Mutating a minibinder against D,D-heptose 1,7-bisphosphate phosphatase

The target is D,D-heptose 1,7-bisphosphate phosphatase from Gemmata.

Target sequence: MAQRVVFLDRDGVLNRAFPEGGTTRPPMTLDELELLPGVPAALERLRAAGFARVVVTNQPDVARGKQTRAAVEAINAKMCAELPLTDLFACYHDTADRCDCRKPKPGMLLAAAAKWDLDLPAAFLIGDRWSDVAAAAAAGCRGVLIDTPFSSPERCSPDHTAADITAAVDWVLKTAAAEATGRTAAR

Starting binder sequence: MSPLDKYLRKYSDEELRQFLRELAAQLAALARSGDRSRKARAERRFLQIFYAAIQRALVRRARQ

Structure prediction before any mutation:
């Protein structure tokens, strides 16, 4: 039986992203790592409802030479140690690398699905960028867009738009409950 | 098993050794900065914990 999942972007969804040059950058060091309001509670609500919580993050500053893989992984390891996360997948590539994993491509979602036997048609991805919604669509799952100045909502078709992770999780849980109530239990 | 030990299971030995080299460089740079703020001390402490967790993972794998 396939496992239910909520995929989550890291920067701008779980932790603060920093405005820079007309877009945002990730925390570059552990001292810049700051969880956004409501994140631990939102993740616990998903866990209690039986959803796996899998992070899928683009970290192109590694390919760009701005951050080492180990520095990225120190941040990722700290988040996985302190939050109720099931797993984390990172893509260290830039667009020029032509990989399969960098969002909006679905490669990280597909790899997670293979590893955890995930029910992609029933899945949700919560992200703050158009590329998150596009990756969700490419993987056959639903996209929830957290609305920020950098989301580029005109470039995607989210199933829902929310102000923050708390509102996004509210919608996910309401939608999943309605689906269970409206149908004979299956899968 | 600690949360860091669980996190590290997904990496190969070669990846873990690469992380050690990069973390050593990061710790050396932090030491050269001379920054003694609470944030710098907390960062150094976690990097040292993470470094040690990676070393332990490699030792355990060598014994299996």
């Amino acid at each position: 039986m396939a496992q239910r999942v909520v995929f989550l972007d890291r920067d701008g969804v779980l932790n603060r992203a920093f405005p820079e040059g007309g877009t945002t950058r990730p925390p570059m060091t552990l001292d810049e790592l700051e969880l956004l309001p409501g994140v631990p509670a939102a993740l616990e609500r998903l866990r209690a409802a039986g959803f796996a919580r899998v992070v899928v993050t683009n970290q192109p500053d590694v390919a760009r030479g701005k951050q080492t893989r180990a520095a990225v992984e120190a941040i990722n390891a700290k988040m996985c140690a302190e939050l109720p996360l099931t797993d984390l997948f990172a893509c260290y590539h830039d667009t020029a690398d032509r990989c399969d994993c960098r969002k909006p491509k679905p490669g990280m979602l597909l790899a997670a699905a293979a590893k955890w036997d995930l029910d992609l048609p029933a899945a949700f991805l919560i992200g703050d960028r158009w590329s998150d919604v596009a990756a969700a669509a490419a993987a056959g799952c639903r996209g929830v867009l957290i609305d920020t100045p950098f989301s580029s909502p005109e470039r995607c078709s989210p199933d829902h738009t929310a102000a923050d992770i708390t509102a996004a999780v509210d919608w996910v849980l309401k939608t999943a409950a309605a689906e269970a109530t409206g149908r004979t239990a299956a899968r | 098993m600690s949360p860091l030990d669980k996190y590290l299971r997904k990496y190969s030995d070669e990846e873990l050794r690469q992380f050690l080299r990069e973390l050593a460089a990061q710790l050396a740079a932090l030491a050269r900065s001379g920054d003694r703020s609470r944030k710098a001390r907390a960062e150094r402490r976690f990097l040292q914990i993470f470094y040690a967790a990676i070393q332990r993972a490699l030792v355990r794998r060598a014994r299996q």

Every structure and every effect on binding below is a computed estimate, presumably reasonable but never measured.

Putting L47Q into the binder makes predicted affinity for the target fall sharply. In the starting design, which serves as the parent, Leu47 on helix 3 rests against the target's Leu30. With glutamine there, the mutant has no reliable placement on the target. The two side chains are similar in size, so the likely problem is a polar amide where Leu30 needs a hydrophobic partner. The parent stays.

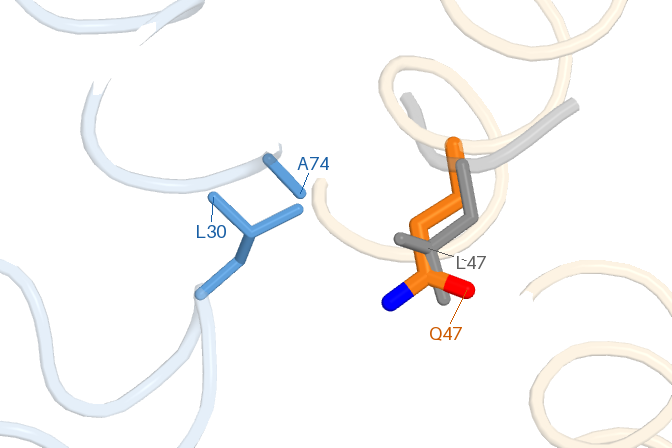
L47Q beside target Leu30 and Ala74, with the old side chain in gray, the new one in orange and target residues in blue. Each close-up shows one of several predicted models, with close polar atoms joined by dashes; some don't hold up in repeat predictions, and the text doesn't count them.

F46M renders the binder much less potent at binding the target in the prediction. The parent's Phe46, also on helix 3, lies against target Leu30 and Lys78, while the mutant's position is uncertain. Methionine is hydrophobic too, which suggests that this site needs the broad, rigid face of a ring. The mutation is dropped.

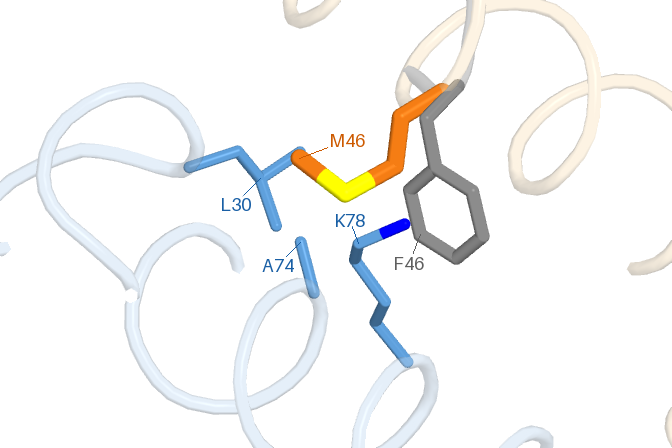
F46M laid onto the parent's pose, with target Leu30, Ala74 and Lys78.

For the Y7F mutant, the interface is predicted to bind far better. Tyr7 on binder helix 1 hydrogen-bonds to target Glu73 and covers Asn76, Ala77 and Cys80. Phe7 gives up the hydrogen bond but touches all of these residues, and the binder's Phe46 now reaches target Ala77. The hydroxyl may cost more to strip of water than its bond repays, or it may keep the helices from seating closely. This mutant becomes the parent.

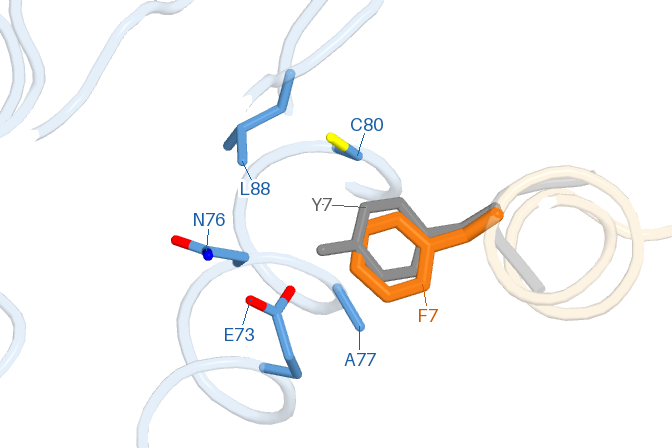
Y7F with target Glu73, Asn76, Ala77 and Cys80.

The next change is F46W, and its modelled effect is a tighter hold on the target. Trp46 keeps the phenylalanine's contacts with target Leu30, Ala77 and Lys78 and adds a hydrogen bond to the backbone of Ala74. The indole seems to supply the aromatic face that methionine lacks, along with an NH suited to a backbone carbonyl. The parent now carries Y7F+F46W.

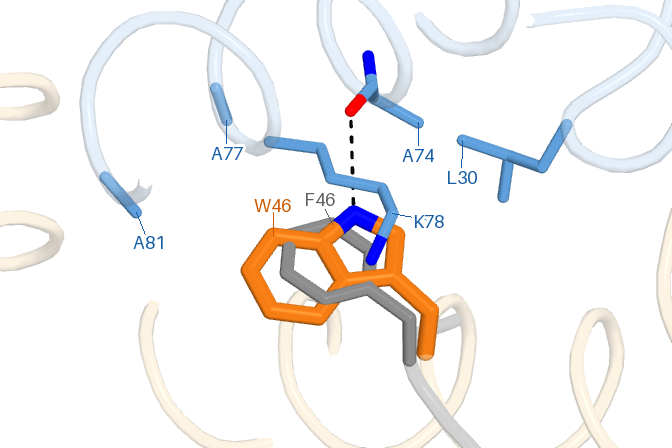
F46W with target Leu30, Ala74, Ala77 and Lys78.

The Y11N+E43F mutations severely compromise predicted affinity. In the parent, Tyr11 in the loop after helix 1 leans on target Glu73 and hydrogen-bonds to it, while Glu43 on helix 3 touches target Leu30 close to the like charge of Asp31. The mutant yields no trustworthy complex. Losing the loop's ring or adding bulk beside Leu30 could each be responsible, and neither mutation is kept.

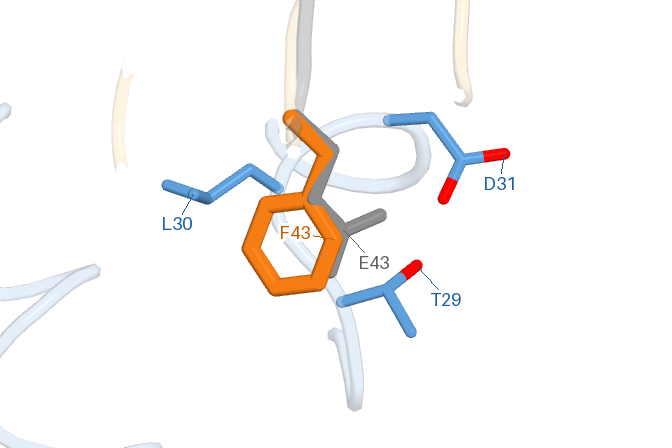
E43F laid onto the parent's pose, with target Thr29, Leu30 and Asp31.

The binder is changed by F19I, and what follows for computed binding is a large impairment. Phe19 on helix 2 spans target Arg69, Ala70 and Glu73, whereas Ile19 reaches only Ala70. The shorter, branched side chain is still hydrophobic, but apparently cannot cover the aliphatic stems of those charged residues as a flat ring does. Phe19 stays.

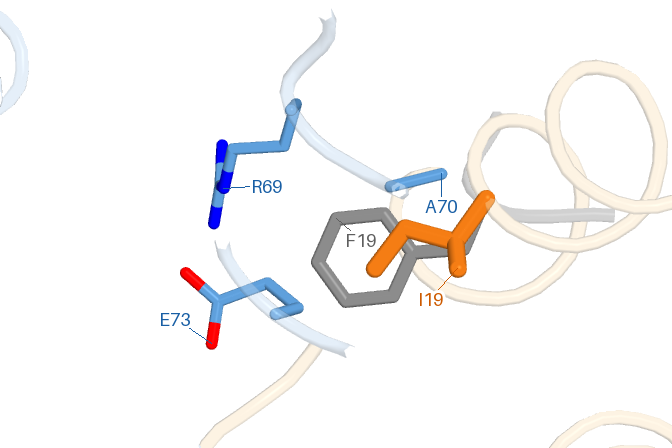
F19I with target Arg69, Ala70 and Glu73.

When E43Y goes into the binder, expected affinity falls. Tyr43 keeps the contact with target Leu30, adds Thr29 and removes the negative charge near Asp31, all of which looks favorable locally. However, the binder's Leu47, one helical turn away, loses touch with Leu30. The ring may be displacing a more valuable contact, which would fit the sensitivity seen with L47Q. The parent keeps Glu43.

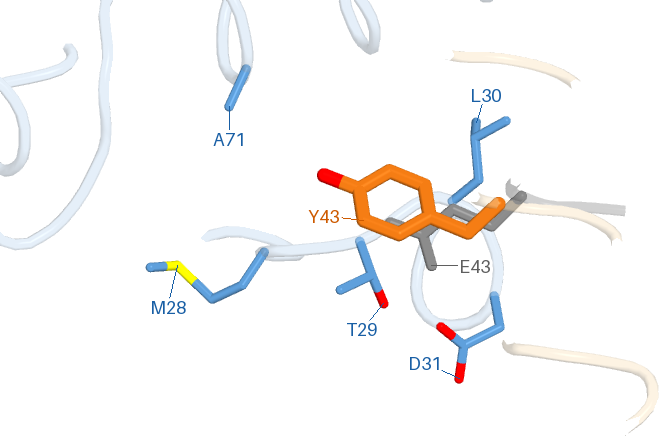
E43Y with target Thr29, Leu30 and Asp31.

F19N is predicted to leave the binder far less potent. Asn19 touches target Ala70 and hydrogen-bonds to Glu73, but the ring's packing against Arg69 and Glu73 is gone. Elsewhere, binder Glu22 leaves target Thr68, and binder Lys6 picks up target Trp116 and the backbone of Thr86, perhaps through a shift in pose. As with isoleucine, nothing seems to make up for the ring, and the mutant is set aside.

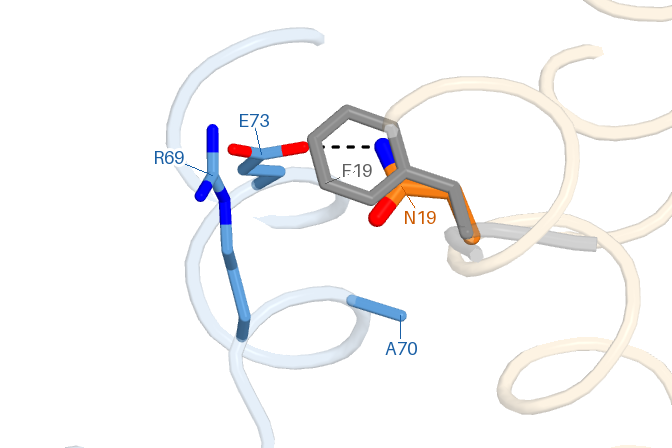
F19N with target Arg69, Ala70 and Glu73.

For the F7H mutant, the modelled interface binds far worse. His7 hydrogen-bonds to target Glu73 and still meets Ala77, but loses the phenylalanine's contacts with Asn76 and Cys80. A smaller, more polar ring probably covers this patch poorly. As with tyrosine, a bond to Glu73 brings no evident advantage, so Phe7 remains.

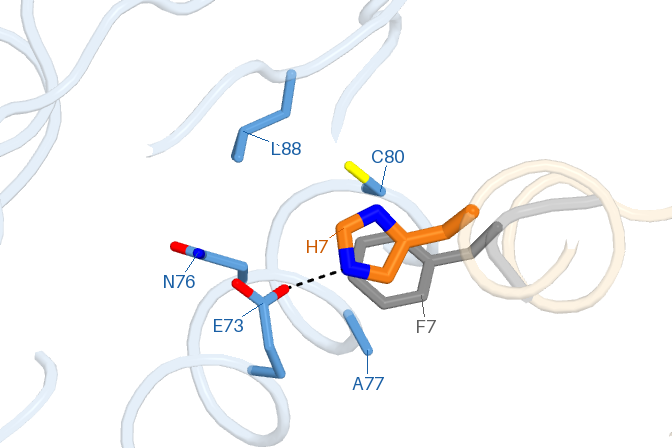
F7H with target Glu73, Asn76, Ala77 and Cys80.

With the change E22R, the binder's predicted hold on the target is much looser. Glu22 on helix 2 sits against target Thr68 and Ala70 and hydrogen-bonds to the Ala70 backbone. This is the start of a target helix, where free backbone NH groups favor a negatively charged acceptor. Arginine cannot fill that role and would bring positive charge near target Arg69, which may be why the mutant finds no dependable pose. Glu22 is retained.

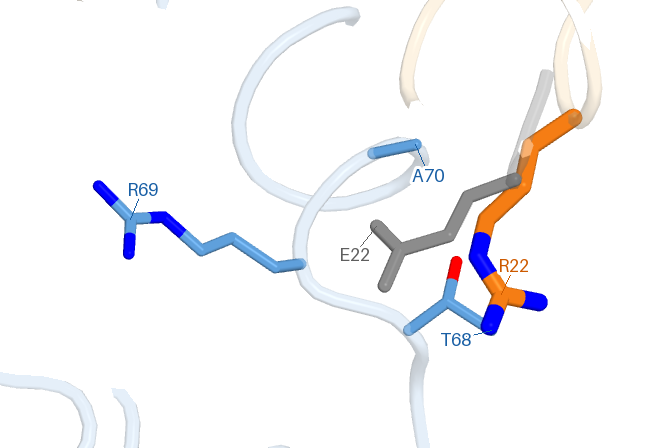
E22R with target Thr68, Arg69 and Ala70.

The D13T+W46F mutations compromise computed affinity. Position 13, on binder helix 2, makes no lasting contact with the target as either aspartate or threonine. Phe46 still touches target Leu30, Ala77 and Lys78, but lacks the tryptophan's bond to the Ala74 backbone. The earlier result for F46W alone makes this reversal the likelier cause, although an effect of D13T cannot be excluded. The parent is unchanged.

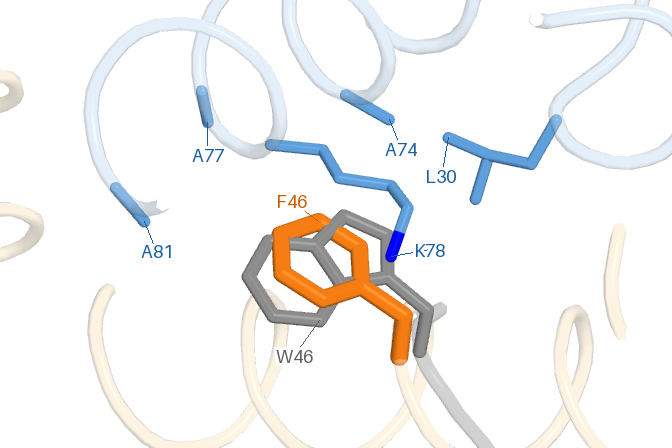
W46F with target Leu30, Ala74, Ala77 and Lys78.

The binder is changed by K10Y+L23M, and severe impairment of binding is predicted to follow. In the parent, Lys10 on helix 1 forms a salt bridge with target Asp87 and a hydrogen bond to the Leu88 backbone, and Leu23 on helix 2 rests on target Ala70. The mutant cannot be placed with confidence. Tyrosine removes the charge and methionine changes the shape against Ala70, but their effects cannot be separated. Both mutations are dropped.

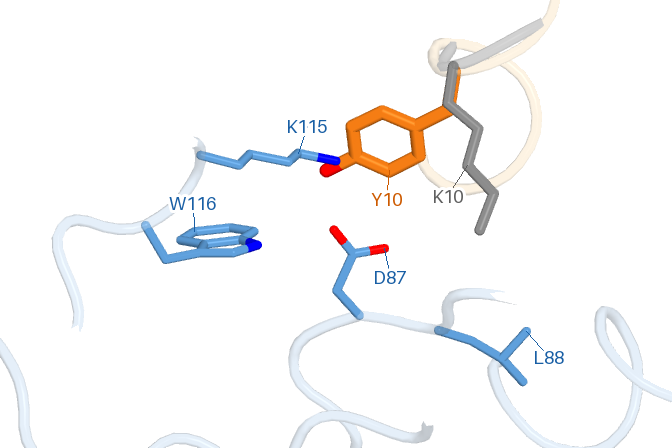
K10Y laid onto the parent's pose, with target Asp87, Leu88, Lys115 and Trp116.

When Y11F+Q26I goes into the binder, predicted affinity rises. Phe11 stays against target Glu73 without the tyrosine's hydrogen bond. On binder helix 2, Gln26 only grazes target Ala71, whereas Ile26 settles against it. Shedding a hydroxyl near Glu73 echoes Y7F, and isoleucine suits an alanine methyl group, so either mutation or both may contribute. The pair joins Y7F+F46W in the new parent.

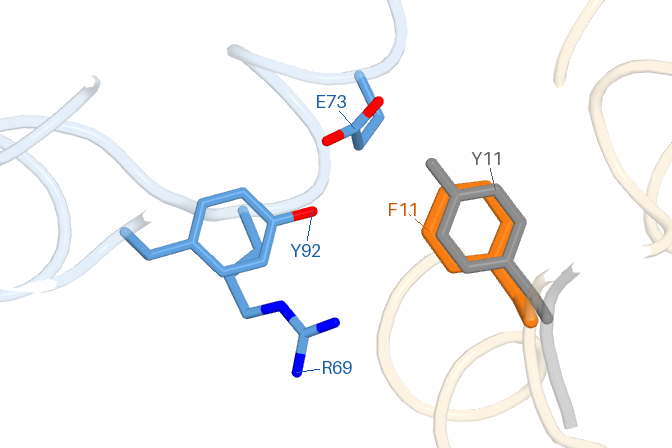
Y11F with target Arg69, Glu73 and Tyr92.

F7K renders the modelled binder far less potent at binding the target. Lys7 forms a salt bridge with target Glu73 and keeps Asn76 and Ala77, but no longer reaches Cys80 as Phe7 does. The charge pair apparently cannot repay the loss of the ring and the cost of partly burying a charged group. The parent keeps Phe7.

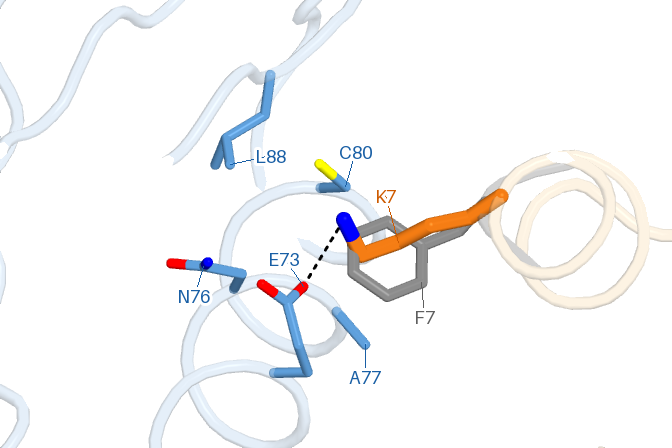
F7K with target Glu73, Asn76, Ala77 and Cys80.

For the F50N mutant, the interface is expected to bind far worse. Phe50 on binder helix 3 lies across target Glu73, Ala74 and Ala77, and with asparagine no convincing complex emerges. The small alanines leave room for a large side chain to lie close to the target helix, and a short amide probably leaves that space empty. Phe50 stays.

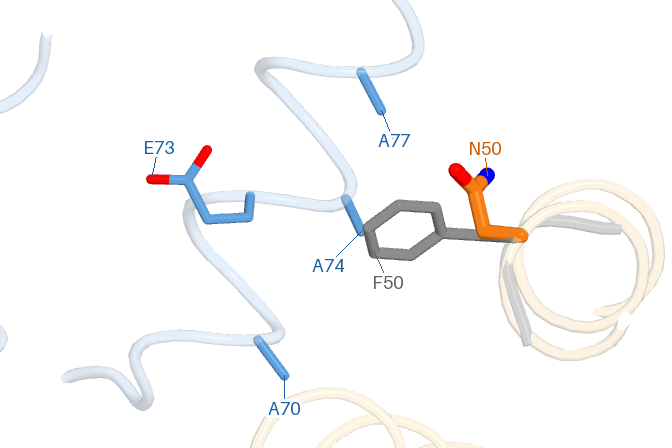
F50N laid onto the parent's pose, with target Ala70, Glu73, Ala74 and Ala77.

The change is F7Q, and the computed effect is a looser hold on the target. Gln7 keeps target Ala77 and Cys80 but loses the ring's contacts with Glu73 and Asn76. The setback is milder than with histidine or lysine, possibly because glutamine still reaches Cys80 and commits no polar group to Glu73. It does not replace Phe7.

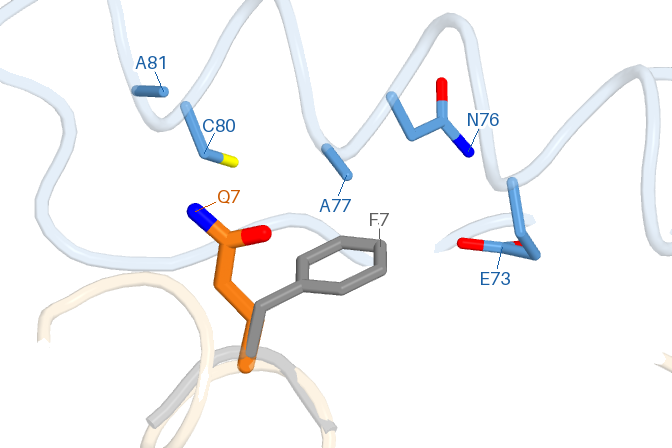
F7Q with target Glu73, Asn76, Ala77 and Cys80.

The F11R mutation compromises predicted affinity for the target. Arg11 trades the ring's packing against target Glu73 for a salt bridge with it, but also comes close to the positive charge of target Arg69. The binder's Lys10 now sits near target Lys115 as well. Repulsion and lost packing plausibly outweigh the new charge pair, and the mutation is not kept.

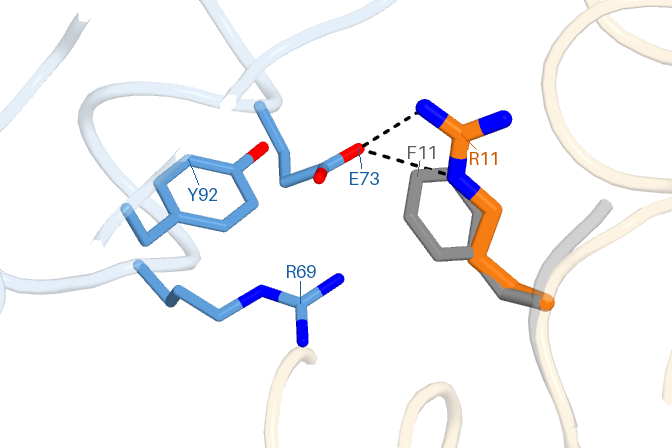
F11R with target Arg69, Glu73 and Tyr92.

The best design overall is Y7F+Y11F+Q26I+F46W. Its interface is modelled with confidence, and it is predicted to bind far better than the starting binder.

Final binder sequence: MSPLDKFLRKFSDEELRQFLRELAAILAALARSGDRSRKARAERRWLQIFYAAIQRALVRRARQ

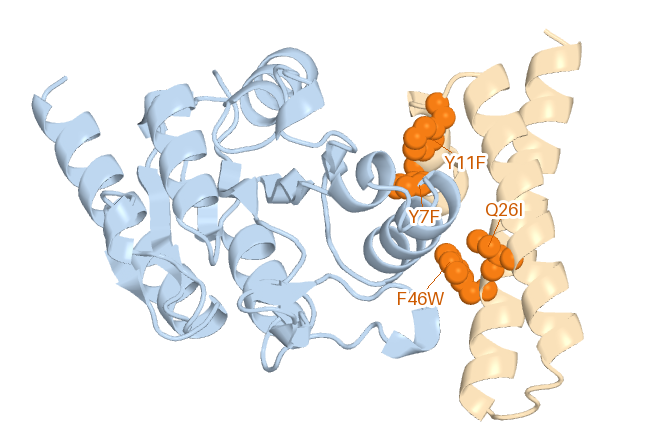
The whole final complex, with the target in pale blue, the binder in pale orange and the side chains that differ from the start as orange spheres.

The predictions favor a binder that covers the target's alanine-rich helix, from Arg69 to Cys80, with aromatic rings. Of the residues tried, phenylalanine does best at binder positions 7, 19 and 50, and tryptophan at 46, where it also bonds to the backbone of target Ala74. Leucine is preferred at binder position 47, against target Leu30. The binder's Phe11 and Ile26 are favored as a pair, with their separate shares of that gain unknown.

Among polar contacts, the predictions favor keeping binder Glu22 as an acceptor for the backbone of target Ala70. The best design also keeps binder Lys10 at the backbone of target Leu88, binder Glu15 paired with target Arg69, and the nonpolar contact of binder Leu23 with target Ala70, though none of these is tested alone.

The predictions disfavor replacing the interface rings with smaller, more flexible or polar side chains, reversing the charge at binder position 22, and adding a bulky ring at 43. They also argue against giving up packing to pair with target Glu73: every mutant that gains a hydrogen bond or salt bridge to it at the expense of a phenylalanine is predicted to bind worse.